User: A tryptophan sits among the polar side chains of this site on the Tetratrico peptide repeat group 5 domain-containing protein from Mammaliicoccus. How does my 64-residue minibinder meet it?

The target is: MMTNTIDEVIELRSKKEYIKAKEKMEDILTEDPNNAYYNYQMAWCLDNLGLEHEAINYYHKAINNNLDLIYLKDAYIGLGSTYRSIGKYKEAEHILNEGLTKFDDSPVLKIFLAITHYNMNNNQKSVSLLIDTLLTNVENTEIHEYKTALKFYNENLDKIFN

The starting binder is: PPPRRDDDDDDDDDRRDEEIRQARERFLEKLQRDKQRIAEDDGPDGPFSRIVIALLELLIAALA

Modelled complex:
Amino acid sequence: MMTNTIDEVIELRSKKEYIKAKEKMEDILTEDPNNAYYNYQMAWCLDNLGLEHEAINYYHKAINNNLDLIYLKDAYIGLGSTYRSIGKYKEAEHILNEGLTKFDDSPVLKIFLAITHYNMNNNQKSVSLLIDTLLTNVENTEIHEYKTALKFYNENLDKIFN
Amino acid sequence: PPPRRDDDDDDDDDRRDEEIRQARERFLEKLQRDKQRIAEDDGPDGPFSRIVIALLELLIAALA
């Protein structure tokens, strides 16, 4: 009987009681250790605690056990950003690109991929992806007035910084 | 113990809404931390760091 439900974990997370949330997830996982949704929730708790190396295995288990599509995008974002946080940039790039094959319009996946490119010293790719994400996902009329200028800078980044 | 509403997905919708809110907050916090780390990054890529930070600030504001 799971008396420590996911509702309790969500409430503990809203109060930033991350250690208690992790402990509740340990109890839940004891009863159903291969559950994709529970592994995703555990990975999230570990991320909140700064236990990124531990979180990675739970993210992979969630994705590999057919995590529901409504959570799957967030799992890719979480795993990619977690890999990036511990300096595993090639792994982050791979996972974020894999996420983008399924969620090709996600601005958050693109943003974390751009930060990963920055970490890998792929500065033009980083800035280009951020500009593209801004122009395609922000409907602010004022930003769109600068669209031509932003595209020009994006195409001429090397010339400006030589 | 009192029965929950049988097979009603209203509780699932409320849970999903709260999870979406928490996930958004989580990723915005990660982006703010990444921006701070980039701001502390000292090296020959200074002009790129400033551009990346400026773009992140705009995107964070748009996502908030």

Advisor: The binder's first helix crosses that tryptophan, target W44, while its second helix lies along a largely hydrophobic patch around target L130 and L134. All structures and binding outcomes here are computed predictions, and none is an experimental measurement. Each mutant is compared with the baseline, the best design so far.

User: What does D41→L do, late in the first helix?

Advisor: The predicted result is about even, so the starting design remains the baseline. Aspartate hydrogen-bonds to target Y118, whereas leucine finds no lasting partner. Binder D42 picks up a hydrogen bond to that tyrosine and binder V52 packs against it, which may compensate.

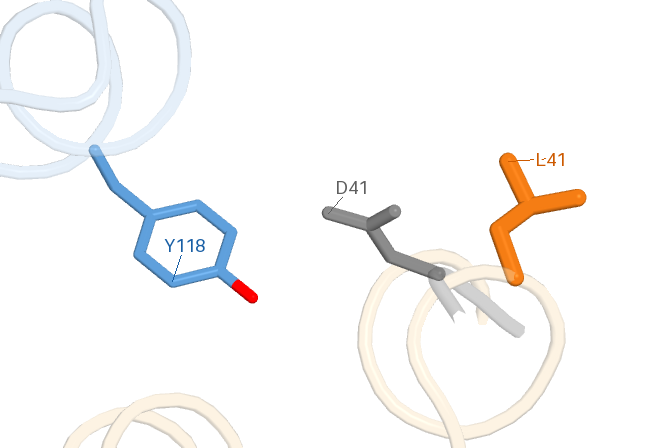
D41→L is shown beside target Y118, with the old side chain gray, the new one orange and the target's residues blue. Only one of the repeated predictions is pictured each time, with dashes for its possible hydrogen bonds; the discussion ignores those that don't recur across predictions.

User: And A23→S, earlier in that helix?

Advisor: The modelled interface improves, and S23 joins the baseline. Serine keeps alanine's packing against target W44 and adds a hydrogen bond to target D74, so a small polar side chain seems to suit this spot. Nearby, binder E19 reaches target W44, binder K30 bonds to target T82, and binder R26 trades its salt bridge with target D47 for a hydrogen bond to target Y40.

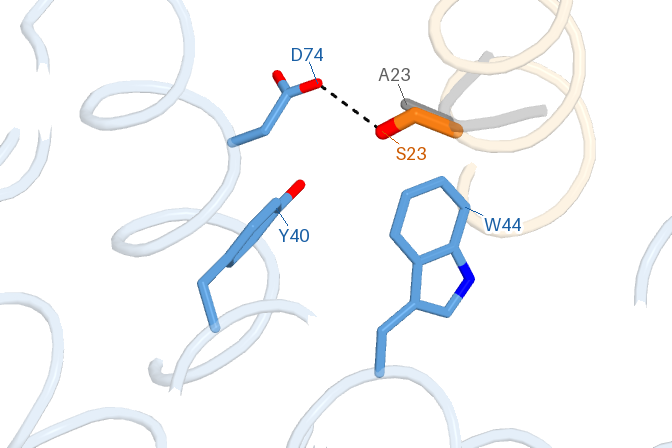
A23→S is shown with target Y40, W44 and D74.

User: What about L59→R in the second helix?

Advisor: That is a large predicted loss. Leucine rests against target I111, T133 and L134, but the arginine mutant cannot be placed reliably on the target. Burying a charge in this mostly nonpolar patch is the likely cost.

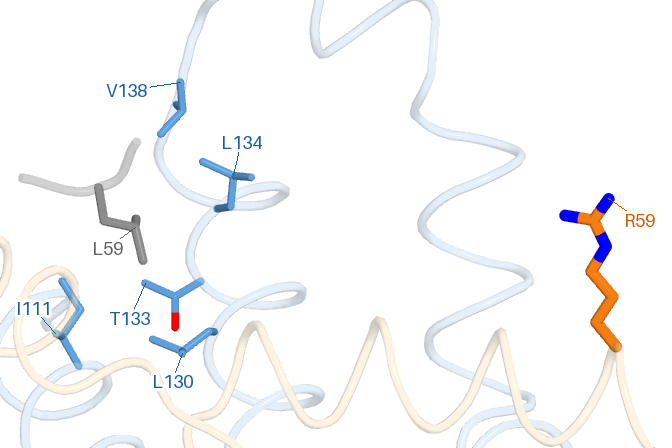
L59→R is overlaid on the baseline pose near target I111, T133 and L134.

User: How does L59→M compare?

Advisor: The modelled interface deteriorates, though less severely, and L59 stays. Methionine touches the same target residues as leucine. Elsewhere, binder S49 gains a hydrogen bond to target Y118, but binder K30 loses its bond to target T82, and binder D34 and V52 lose packing against target R84 and L130, respectively. Leucine's branched shape may seat the helices better.

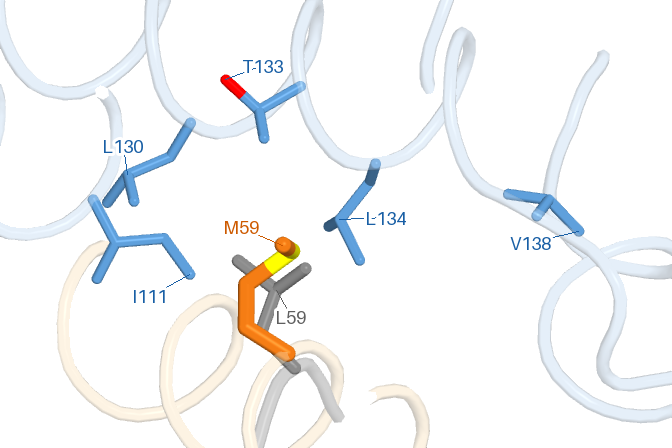
L59→M appears among target I111, L130, T133 and L134.

User: What happens with Q22→Y in the first helix?

Advisor: It brings a predicted loss, so Q22 is kept. Glutamine hydrogen-bonds to target R13 and the backbone of target I10, and packs against target R13 and W44. Tyrosine retains only the W44 contact, and binder E18 also leaves target I10. The ring probably cannot reproduce the amide's bonding geometry, and new contacts from binder R16 and R26 apparently do not make up for it.

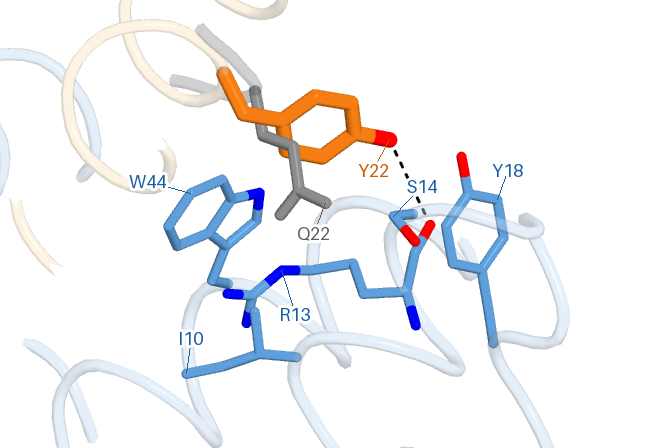
Q22→Y is drawn with target I10, R13 and W44.

User: And L55→F in the second helix?

Advisor: The modelled interface deteriorates sharply. Leucine fits against target L130 and I131, while the mutant has no dependable binding arrangement. Both side chains are hydrophobic, so the ring's bulk or shape is the probable obstacle.

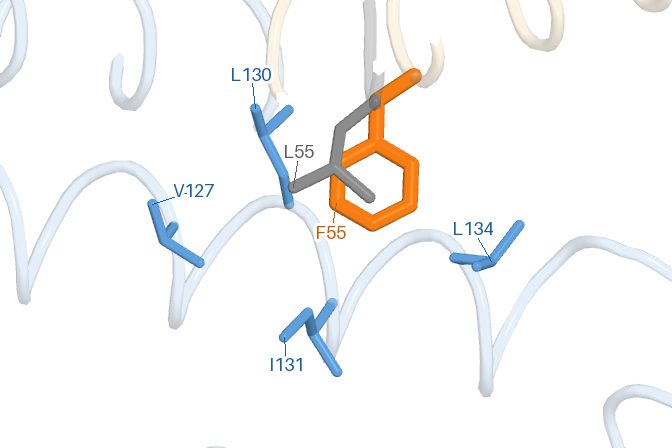
L55→F is shown near target V127, L130, I131 and L134.

User: What does R26→S do in the first helix?

Advisor: A large loss is predicted. Arginine lies against target W44 and hydrogen-bonds to target Y40 and Y59; with serine, the binder's placement becomes uncertain. Serine is presumably too short to cover the tryptophan or reach the tyrosines.

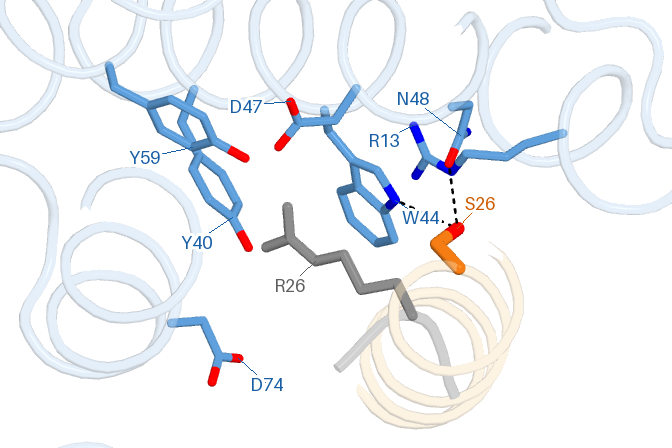
R26→S appears with target Y40, W44, D47 and Y59.

User: How about L31→Q, further along?

Advisor: This also gives a large predicted loss. Leucine sits against target I111 and F112, and the glutamine mutant yields no trustworthy complex. A polar amide would probably give up water here without finding bonding partners in return.

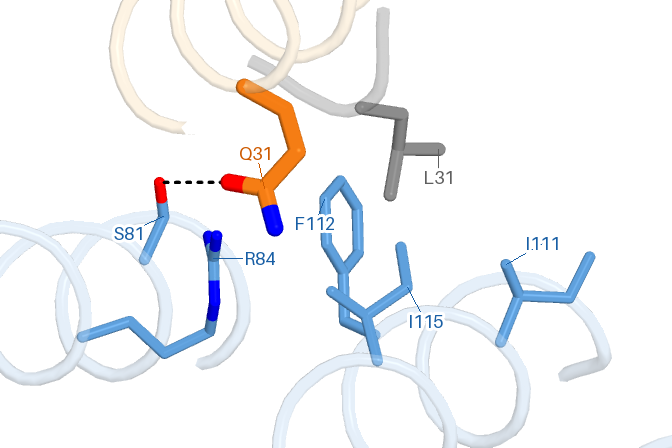
L31→Q is drawn beside target I111, F112 and I115.

User: And R16→I, early in the first helix?

Advisor: The prediction is essentially unchanged, and R16 stays. Arginine only grazes target I70, whereas isoleucine packs against it. Binder D41 also gains a bond to target Y118, while binder E19 loses touch with target W44, so the changes may cancel.

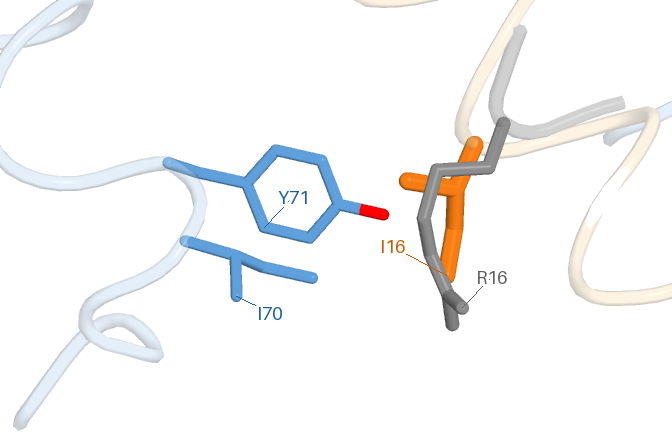
R16→I is shown with target I70 and Y71.

User: What comes of F27→L, in the middle of that helix?

Advisor: The modelled interface deteriorates greatly. Phenylalanine spans target D74, I77, G78 and F112; leucine keeps F112 and touches target V108 but leaves the rest. The polar network shifts too: binder R26 swaps target Y40 for D47, and binder K30 loses its links to target D47 and T82. The broad ring probably fills space over the target's glycine that leucine cannot.

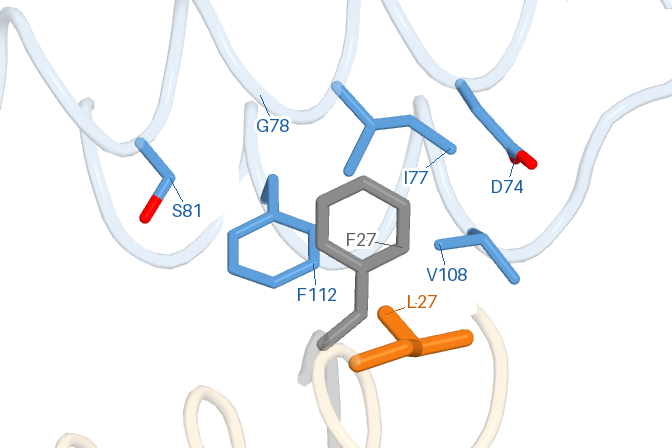
F27→L appears among target D74, I77, G78, V108 and F112.

User: What about I38→V, later in the same helix?

Advisor: The predicted loss is large. Isoleucine leans on target Y118, and the valine mutant has no clear placement. The shorter side chain may fall short of the ring, although that contact alone hardly explains so large an effect.

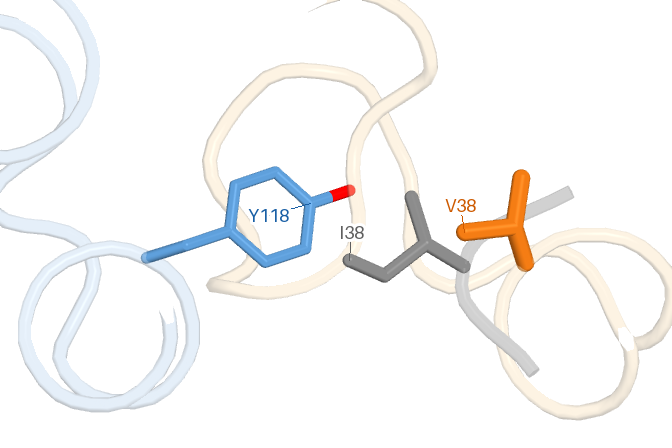
I38→V is overlaid on the baseline pose beside target Y118.

User: And P1→Q, in the loop at the binder's N-terminus?

Advisor: The modelled interface holds level, so P1 remains. Proline merely brushes target Y37 and glutamine makes no consistent contact, suggesting that this position contributes little.

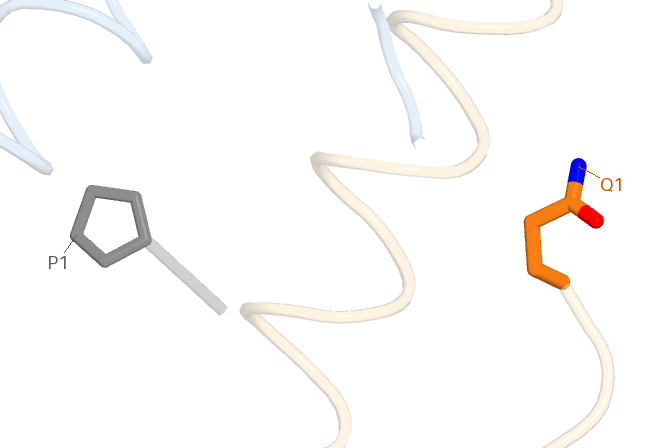
P1→Q is shown with the old binder overlaid on the new pose and no target residue near enough to draw.

User: What does D42→T do, late in the first helix?

Advisor: It makes little predicted difference and is not carried forward. Aspartate's hydrogen bond to target Y118 gives way to a glancing touch from threonine, so that bond appears dispensable.

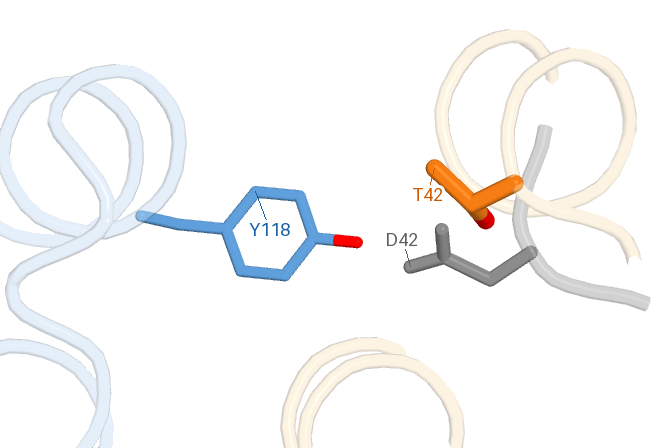
D42→T is drawn next to target Y118.

User: How does L31→F fare?

Advisor: It produces a large predicted loss. Leucine's packing against target I111 and F112 is replaced by a complex too uncertain to interpret. Phenylalanine is nonpolar, but its rigid ring may crowd this space.

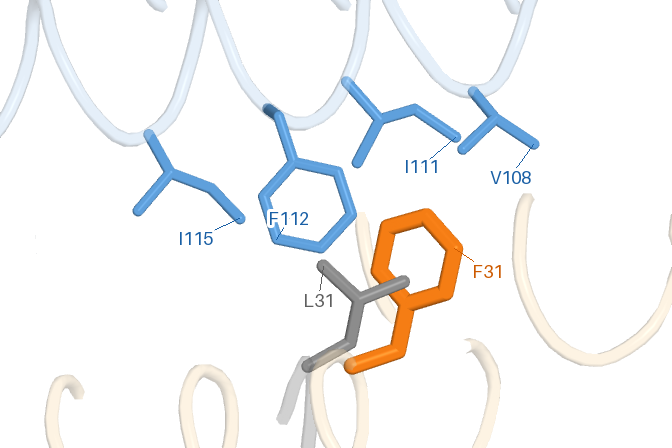
L31→F appears with target V108, I111, F112 and I115.

User: And L31→H?

Advisor: The modelled interface deteriorates steeply, with no reliable fit to inspect. Histidine is both polar and ring-shaped, and either trait could be unwelcome where leucine meets target I111 and F112.

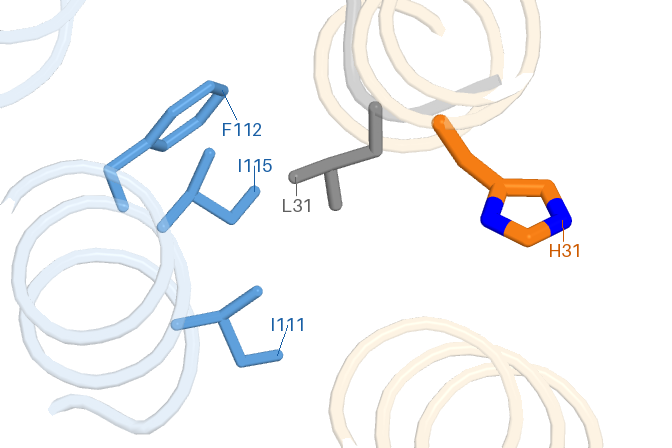
L31→H is overlaid on the baseline pose near target I111, F112 and I115.

User: And L31→M?

Advisor: That is a predicted gain, and M31 joins S23 in the baseline. Methionine preserves the packing against target I111 and F112 and extends to target V108. Binder L63 gives up its own contact with V108, while binder D42 adds packing against target Y118. A flexible nonpolar chain can plausibly follow a space that suits neither an amide nor a ring.

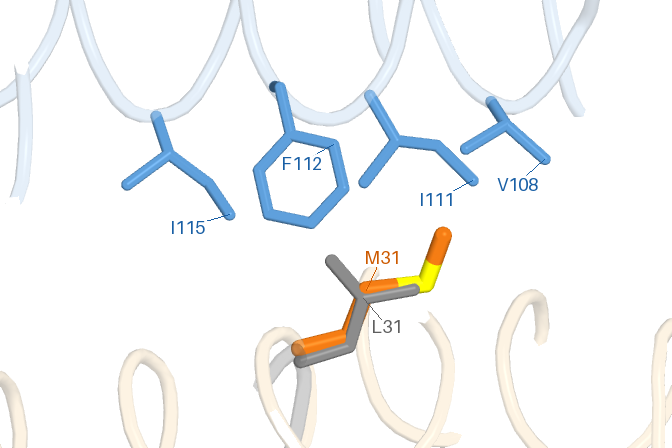
L31→M is shown among target V108, I111, F112 and I115.

User: What does L55→F do on this baseline?

Advisor: Again the predicted loss is large, and L55 stays. Leucine still contacts target L130 and I131, and the mutant again cannot be positioned with confidence. The apparent mismatch in shape persists with either leucine or methionine at binder position 31.

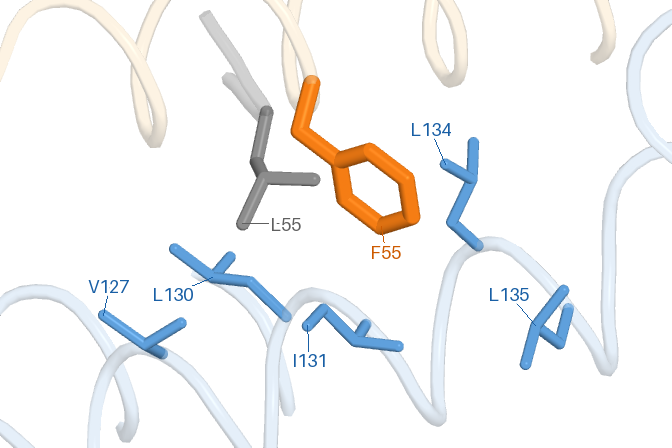
L55→F is overlaid on the baseline pose near target L130, I131 and L134.

User: Which design comes out best overall?

Advisor: It is A23→S + L31→M, a large predicted gain over the start, with a confidently modelled interface.

Its sequence is: PPPRRDDDDDDDDDRRDEEIRQSRERFLEKMQRDKQRIAEDDGPDGPFSRIVIALLELLIAALA

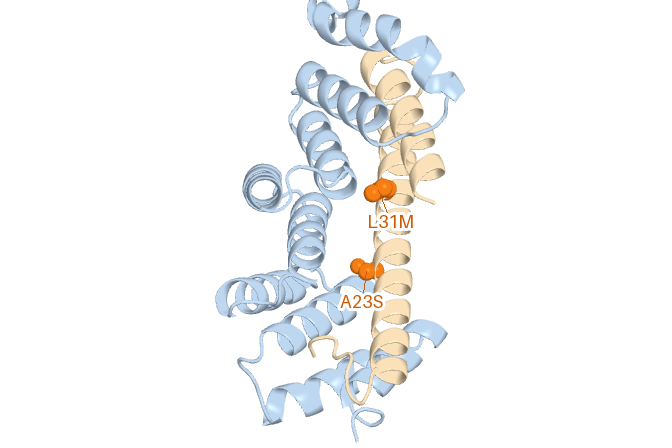
The whole final complex shows the target in pale blue and the binder in pale orange, with the side chains of A23→S + L31→M as orange spheres.

User: So what does this target want from a binder?

Advisor: Around target W44, the predictions favor side chains that both pack and hydrogen-bond: the binder's Q22 amide, small S23 and long R26. Binder E19, K30 and D34 add polar contacts, though no mutant tests them.

Across the hydrophobic surface, they favor specific shapes on the binder: an aromatic ring at 27, flexible methionine at 31, isoleucine at 38, and leucines at 55 and 59. Methionine's benefit is local, since it helps at 31 and hurts at 59. Binder positions 1, 16, 41 and 42 tolerate the replacements tried, without a predicted gain.

The predictions argue against shrinking binder R26, F27 or I38, putting the tested rings at 22, 31 or 55, and bringing a polar side chain to 31 or a charge to 59.